Side-chain swaps in an antibody Fv against the cation tolerance protein CutA

Target, CutA from Actinomycetes: MTVHLVVTTATPDRKSGEQLAGSAVAARLAGTAQVVGPITSFFRHLGESGQGEEFNVTFKTTDARYAELEAHIIANHPWNKPEVTAVELVRGSADYLAWAEESTRRD

Starting Fv: VH: QVQLQESGPGLVKPSETLSLTCTVSGYSIKDSLLWGWIRQPPGKGLEWIGSIVLNVLAVYNPSLKTRVTISVDTSKNQFSLKLSSVTAADTAVYYCARRERLGSGARSRNRKRFDIWGQGTMVTVSS VL: QSALTQPPSASGSPGQSVTISCTGTSSDIGENNYLSWYQQHPGKAPKLMIYEDSKRPSGVPDRFSGSKSGNTASLTVSGLQAEDEADYYCSSHLPGARVVFGGGTKLTVL

Computed backbone of the complex, before any changes:
Amino acid sequence: MTVHLVVTTATPDRKSGEQLAGSAVAARLAGTAQVVGPITSFFRHLGESGQGEEFNVTFKTTDARYAELEAHIIANHPWNKPEVTAVELVRGSADYLAWAEESTRRD
Amino acid sequence: QVQLQESGPGLVKPSETLSLTCTVSGYSIKDSLLWGWIRQPPGKGLEWIGSIVLNVLAVYNPSLKTRVTISVDTSKNQFSLKLSSVTAADTAVYYCARRERLGSGARSRNRKRFDIWGQGTMVTVSS
Amino acid sequence: QSALTQPPSASGSPGQSVTISCTGTSSDIGENNYLSWYQQHPGKAPKLMIYEDSKRPSGVPDRFSGSKSGNTASLTVSGLQAEDEADYYCSSHLPGARVVFGGGTKLTVL
């Protein structure tokens, strides 16, 4: 049974989020990706509390492609050590899940 | 100090596979973001061949993608290039290089550059 | 065929300034892609001179400067010295971890 994941990162601007989303889908590392924002992020940076406008980018993929998707996001991300995290989809419609699995299959 | 050294046969026959290894010393290969292969035909410019990212994701120049494989052997601290079906056009100096991700903070900018290169090795494709 | 266009040659006299251009499509060199410049002396590996459009690695003299505007990047070498005679390549880091290089510019110090 294929394990489906929602992978999440955040970017400092919409354009970098769109570049990550588009390139991941084009490389078949994700079936879909979405850019949501602006969001207000709260974090620590260089030892201090910080706050800023960011964009959330989500990717629908499978566990078989996760390591490559993670590498892709990190390599192309504007930040040095970006958030890249995943949650498992415990259910989904059968036609969507079948399509998502095919859309992320290696060439 | 980090050093990269290319190795492999200097002469390859047409239609055969060019095979090179880059040995990394003074640094663990799994700690860097990206390891790349670049070539330079005699008297011509630099051409990126491909890279391997975080030891798992290989990315190739579209013009070479059907003929190229890049792989990593972390136990030997090496990464390798294979280029199949070579012709005289593949005669070049082949360099390996590192792209390091340096910075103090997570939201610091990602440093995108090839900061350390091997000395290069000449590969000639000839009968 | 390189994706980035550089003049094949440039020249200047000692003490003068020379600017080398690097031009491409918006997808290859636009505002979202970082530009690097490499210096290569004959028989040697390339050396990084500029990264992130305008930043210098430690040990690169400040007479080397870079800029990018629109789809054109520029490397300026001021106060030309004999050792600056070399080939110079621009390089763009594209989405998908792809990399392209310019065709190179041979800089001659007269």
């Amino acid at each position: 049974m294929t394990v489906h994941l929602v992978v999440t990162t955040a970017t400092p601007d919409r354009k970098s989020g769109e570049q990550l989303a588009g390139s991941a889908v084009a490389a078949r590392l994700a079936g879909t990706a979405q850019v949501v924002g602006p969001i207000t992020s709260f974090f620590r940076h260089l030892g201090e509390s910080g706050q800023g406008e960011e964009f959330n980018v989500t990717f629908k993929t499978t566990d078989a492609r996760y390591a490559e998707l993670e590498a892709h996001i990190i390599a192309n991300h504007p930040w040095n050590k970006p958030e890249v995290t995943a949650v498992e989809l415990v259910r989904g419609s059968a036609d969507y899940l079948a399509w998502a699995e095919e859309s992320t299959r290696r060439d | 100090q980090v050093q990269l050294q290319e190795s492999g046969p200097g002469l390859v026959k047409p239609s055969e596979t060019l095979s090179l290894t880059c040995t990394v010393s003074g640094y663990s290969i799994k700690d860097s973001l990206l390891w790349g292969w670049i070539r330079q035909p005699p008297g011509k410019g630099l051409e990126w061949i491909g890279s391997i990212v975080l030891n798992v994701l290989a990315v190739y120049n579209p013009s070479l993608k059907t003929r190229v494989t890049i792989s990593v052997d972390t136990s030997k601290n090496q990464f390798s290039l294979k280029l199949s079906s070579v012709t005289a056009a593949d005669t070049a100096v082949y360099y390996c290089a590192r792209r390091e991700r340096l910075g103090s903070g997570a939201r610091s900018r990602n440093r995108k550059r090839f900061d350390i290169w091997g000395q290069g090795t000449m590969v000639t494709v000839s009968s | 065929q390189s994706a980035l266009t550089q003049p094949p040659s440039a020249s200047g006299s000692p003490g003068q300034s020379v600017t080398i251009s690097c031009t491409g499509t918006s997808s290859d060199i636009g505002e979202n892609n970082y530009l690097s410049w490499y210096q290569q002396h004959p028989g040697k590996a390339p050396k990084l001179m500029i990264y992130e459009d305008s930043k210098r690695p430690s040990g690169v003299p400040d007479r080397f400067s870079g800029s990018k505007s629109g789809n054109t990047a520029s490397l300026t070498v001021s106060g030309l010295q004999a050792e600056d005679e070399a080939d110079y390549y621009c390089s763009s880091h594209l989405p998908g971890a792809r990399v392209v290089f310019g065709g190179g510019t041979k800089l001659t110090v007269l």

Numbering runs sequentially along each chain. Antibody residues carry VH or VL, and all others belong to the target. The structures and binding effects described here came from a prediction model, not from bench experiments.

The site centered on a helix spanning A67 to N76 and the following loop, H77 to E83. CDR-H2 lay against the helix, while CDR-H3 hydrogen-bonded to the loop's backbone and reached F43 and E54 on the strands. VL met N76 and a second helix bearing K15 and Q19. Each step was made on, and compared with, the best design so far, called the working design.

Step 1, VH L54->R, made no real difference to the ranking. Arginine kept the leucine's contacts with A71 and I74, probably through its aliphatic stem, and added a salt bridge to E70. That bridge brought no predicted benefit, so leucine stayed.

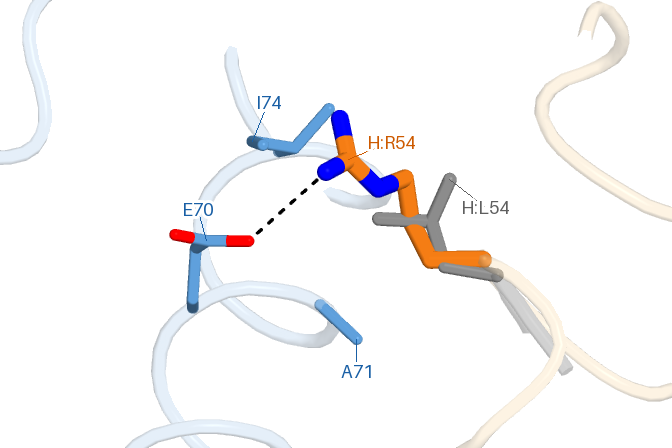
VH L54->R beside E70, A71 and I74, with the old side chain gray, the new one orange and target residues blue. In every panel, a dashed line is a polar contact in that particular model; the text counts only contacts that most of the models share.

Step 2, VH N110->Q, ranked level with the working design and was not kept. Asparagine hydrogen-bonded to the backbone of I74, H77 and P78 and rested against W79. The longer amide also reached the W79 backbone, but losing the bond from VH G103 to N80 and the VL N32 contact with K15 may have offset this.

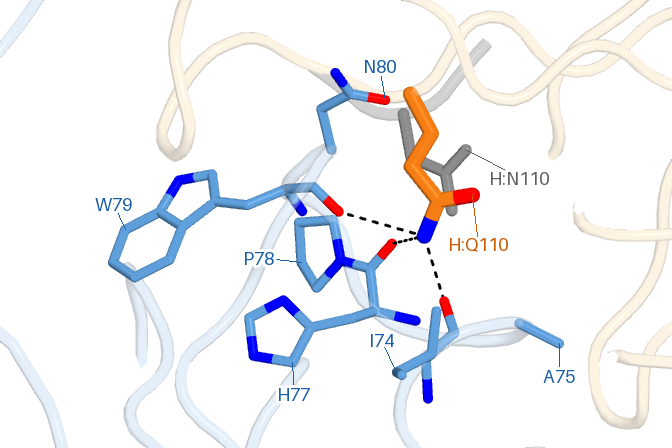
VH N110->Q with I74, H77, P78, W79 and N80.

In step 3, VH A106->S left predicted binding about unchanged. Alanine had touched K81 and formed main-chain hydrogen bonds with N80 and K81, whereas serine only grazed the area. New contacts from VH V56 to A67 and VH R107 to H45 perhaps compensated. Alanine stayed.

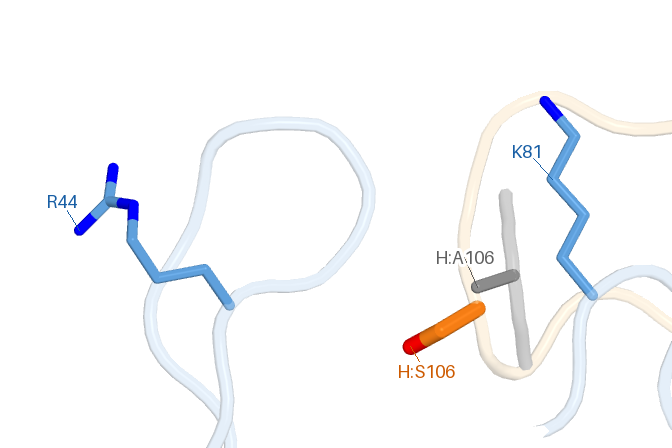
VH A106->S near R44 and K81.

Step 4, VH G103->N, was also neutral in the calculation and was set aside. The glycine's backbone bond to N80 disappeared and asparagine merely brushed K81. However, neighboring VH S104 picked up a bond to N80, suggesting that the loop could rearrange to keep its hold.

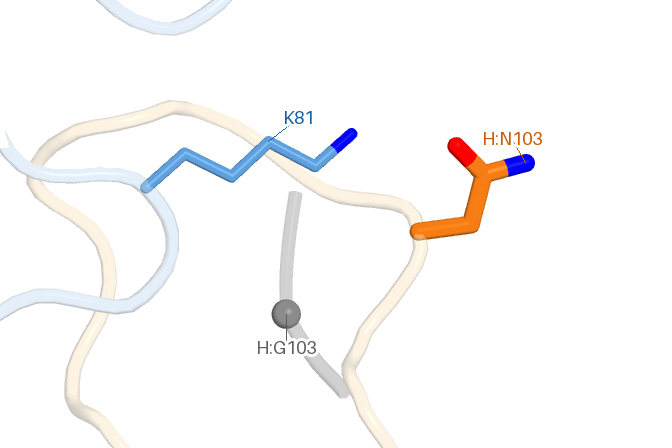
VH G103->N near K81, with the old binder overlaid on the new pose.

Step 5, VH A106->Q, was favored by the calculation and entered the working design. Glutamine made the same main-chain bonds to N80 and K81 as alanine and likewise lay against K81, so the contacts did not explain the gain.

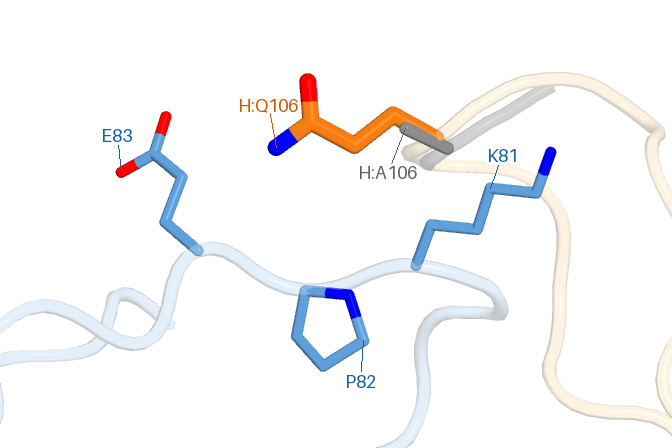
VH A106->Q with K81, P82 and E83.

Step 6 paired VH Q106->D with VH R107->Y and ranked far worse. The model could not place this variant reliably, so it offered no new contacts to read. The arginine had lain against F43 and W79 and formed a salt bridge with E54. Removing its charge while adding an acid near E54 and E83 plausibly hurt, though neither swap was tested alone.

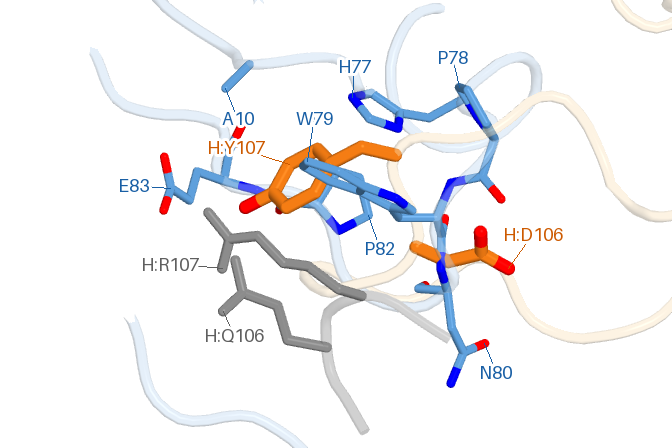
VH Q106->D and VH R107->Y near W79, N80 and E83, with the variant overlaid on the earlier pose.

Step 7, VH R107->V with VL G96->S, was strongly disfavored, again without a trustworthy pose. Valine has neither arginine's reach nor its charge, and serine might have disturbed the glycine's backbone bond to N76. Both rejected pairs removed VH R107, which suggested its importance without proving it.

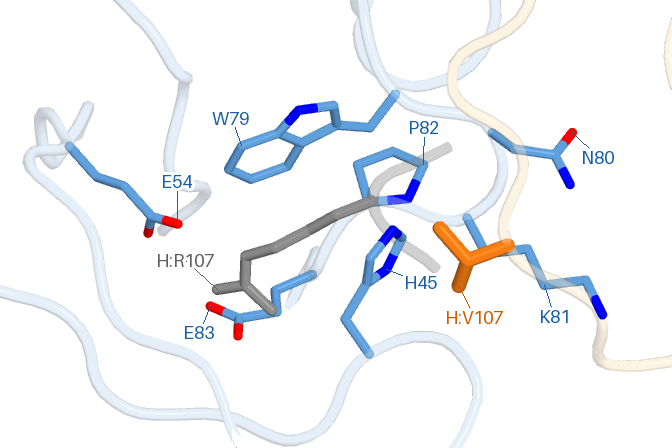
VH R107->V near H45, E54, W79 and E83, with the variant overlaid on the earlier pose.

In step 8, VH R101->Y was predicted to weaken binding and was dropped. The arginine only skimmed I74 in the working design, while tyrosine contacted N80 and hydrogen-bonded to its backbone. But VH R99 lost its bond to A75 and VH N110 its packing against P78, so the ring seemed to gain at its neighbors' expense.

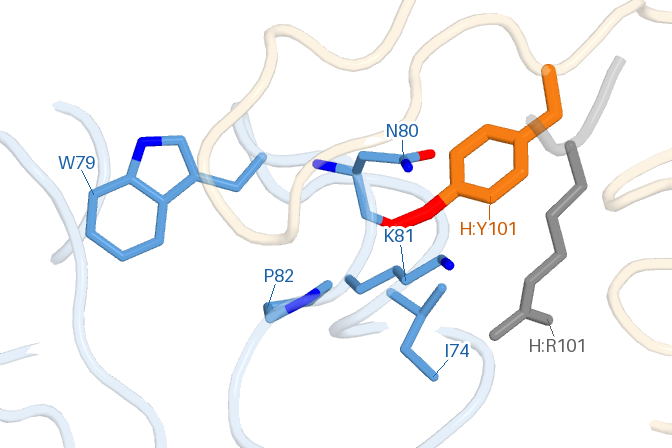
VH R101->Y with I74, W79, N80 and K81.

Step 9, VH Q106->N, ranked about the same, and glutamine remained. The shorter amide still touched K81 but lacked the main-chain bonds to N80 and K81. As with serine earlier, those bonds appeared dispensable at this position.

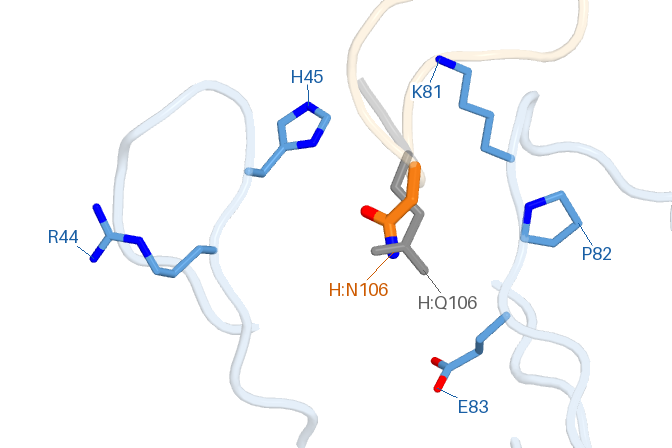
VH Q106->N near R44, H45, K81 and E83.

Step 10, VL P95->I, was predicted to strengthen binding and was carried forward. Proline had made only glancing contact with Q19 and N76 in the working design. Isoleucine settled against both, probably because its longer nonpolar side chain filled the space between them.

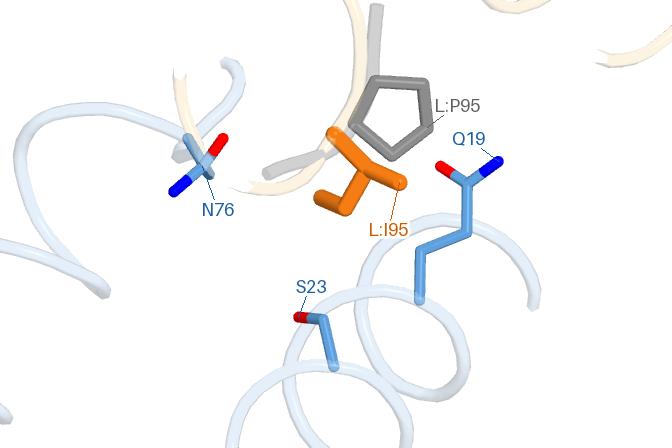
VL P95->I with Q19, S23 and N76.

Step 11 combined VH N110->Q with VH R113->E and ranked better, so both were kept. Glutamine retained the asparagine's bonds, added one to the W79 backbone and contacted N80, while VH R107 gained contact with H45. Neither residue at VH 113 touched the target consistently. Since the glutamine alone had been neutral in an earlier background, the gain could not be assigned to either swap.

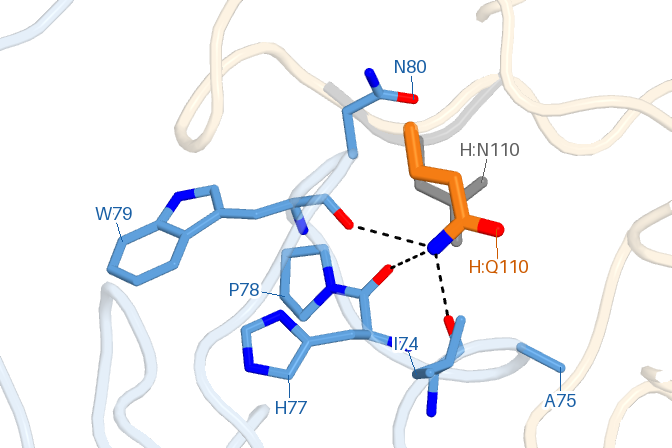
VH N110->Q with I74, H77, P78, W79 and N80.

The calculation favored step 12, VL A97->P, which joined the working design. Alanine's backbone bond to N76 gave way to a proline ring nestled against A75 and N76, and VL G96 gained a backbone bond to H72. Proline may have held CDR-L3 in a shape that suited the helix.

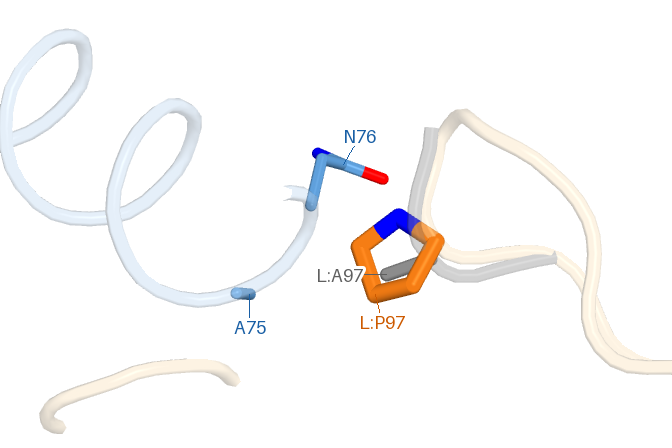
VL A97->P with A75 and N76.

Step 13, VH G105->T, was predicted to weaken binding sharply. Glycine had sat lightly near H45, L46, N80 and K81. Threonine pressed against H45 and L46, but VH R101 lost contact with N80 and VL G96 its bond to H72. The branched side chain may have shifted the Fv's seating, and glycine was retained.

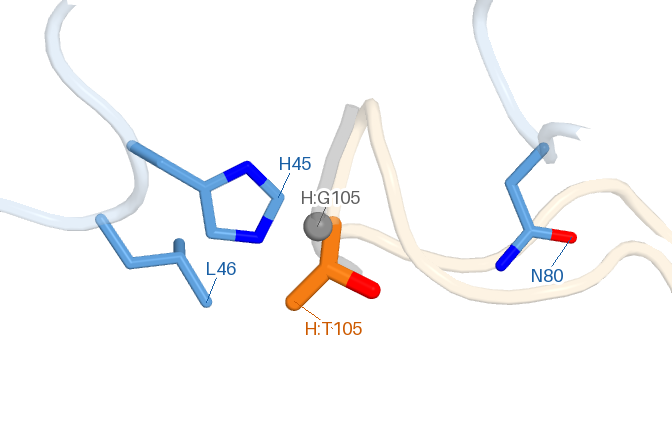
VH G105->T with H45, L46 and N80.

Step 14, VH R101->Y with VL G96->A, ranked far worse and was discarded. Tyrosine traded the arginine's contacts with I74 and N80 for K81, and alanine lost the glycine's bonds to H72 and N76. Gains elsewhere, at I74, W79 and Q19, did not make up for this. Tyrosine had already been disfavored alone, so the alanine's share was uncertain.

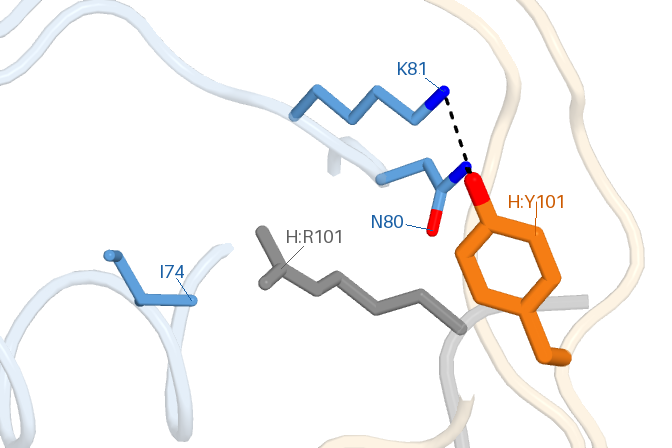
VH R101->Y with I74, N80 and K81.

In step 15, the calculation heavily disfavored VH G103->L, so glycine stayed. Leucine gave up the backbone bond to N80 for a faint touch, and VL G96 lost its bond to H72. Unlike the asparagine variant, this one gained no replacement bond to N80, which might explain the difference.

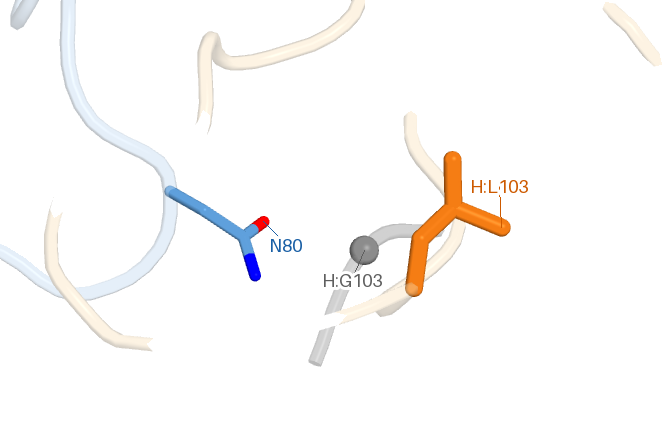
VH G103->L beside N80.

Step 16, VH L33->I with VL I95->V, ranked worse and was not adopted. VH 33 went from grazing I74 to resting against A75, while the shorter valine kept Q19 but no longer reached N76. VH V56 also lost A67 and VH R101 lost N80. Either swap could have been responsible.

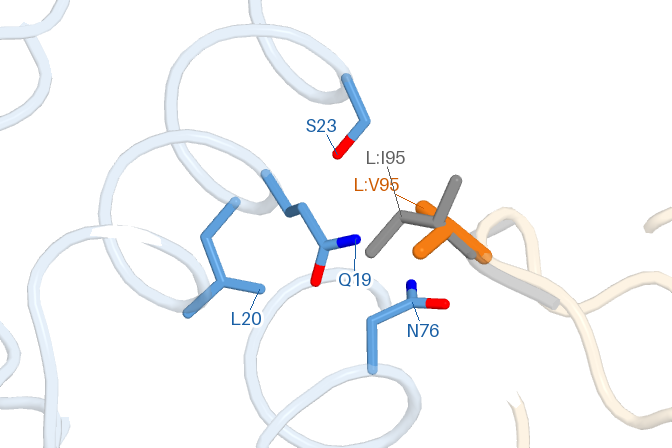
VL I95->V with Q19, L20, S23 and N76.

Step 17, VH V56->D, was predicted to weaken binding greatly and was rejected. Valine had lain against A67, and with aspartate the model found no dependable pose. A likely reason was that a carboxylate suited neither that nonpolar contact nor the nearby E68.

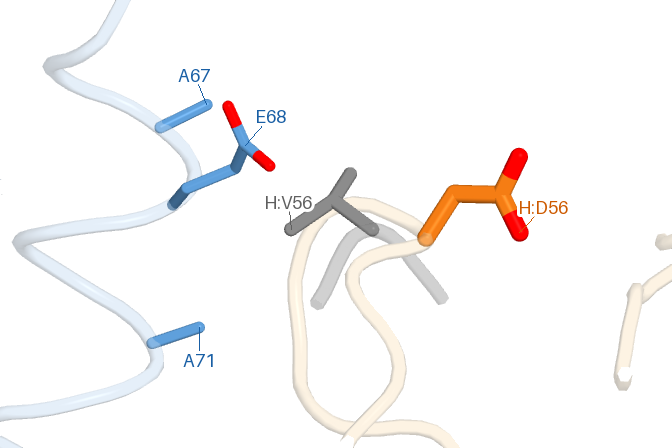
VH V56->D near A67, E68 and A71, with the variant overlaid on the earlier pose.

The best design overall was the one from step 12, carrying VH A106->Q, VH N110->Q, VH R113->E, VL P95->I and VL A97->P. It ranked far better than the start, with a confidently predicted interface.

Final Fv: VH: QVQLQESGPGLVKPSETLSLTCTVSGYSIKDSLLWGWIRQPPGKGLEWIGSIVLNVLAVYNPSLKTRVTISVDTSKNQFSLKLSSVTAADTAVYYCARRERLGSGQRSRQRKEFDIWGQGTMVTVSS VL: QSALTQPPSASGSPGQSVTISCTGTSSDIGENNYLSWYQQHPGKAPKLMIYEDSKRPSGVPDRFSGSKSGNTASLTVSGLQAEDEADYYCSSHLIGPRVVFGGGTKLTVL

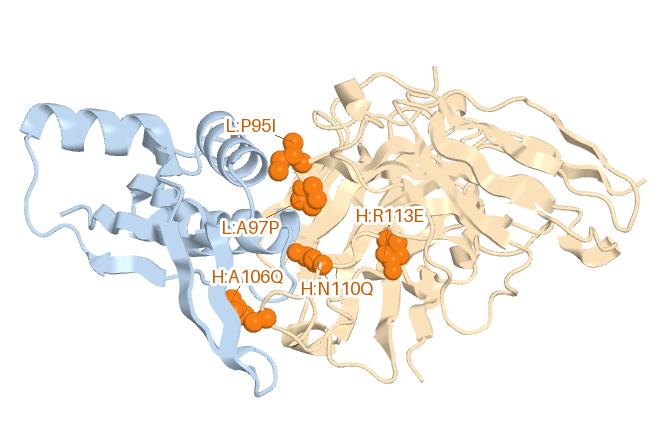
The whole final complex, with the target pale blue, the Fv pale orange and side chains that differ from the start as orange spheres.

Overall, the predictions favored nonpolar cover for the helix face around A67, A71, I74 and A75, supplied by VH V53, VH L54, VH V56 and VH L57. Arginine was tolerated at VH 54, but aspartate was not at VH 56. Toward Q19, A75 and N76, they favored isoleucine at VL 95 and proline at VL 97, with VL G96 between them bonding to H72 and N76.

The target's backbone from I74 to K81 called for hydrogen-bond partners, including an amide at VH 110, arginine at VH 99 and the main chain of VH G103 and VH S108. Glutamine ranked better than alanine at VH 106, with asparagine comparable. Beside F43, W79, E54 and E83, a long positive side chain at VH 107 appeared to fit, although it was only ever replaced in pairs. The predictions argued against leucine at VH 103, threonine at VH 105 and tyrosine at VH 101, and more generally against swaps that gained a local contact while loosening the rest of the interface.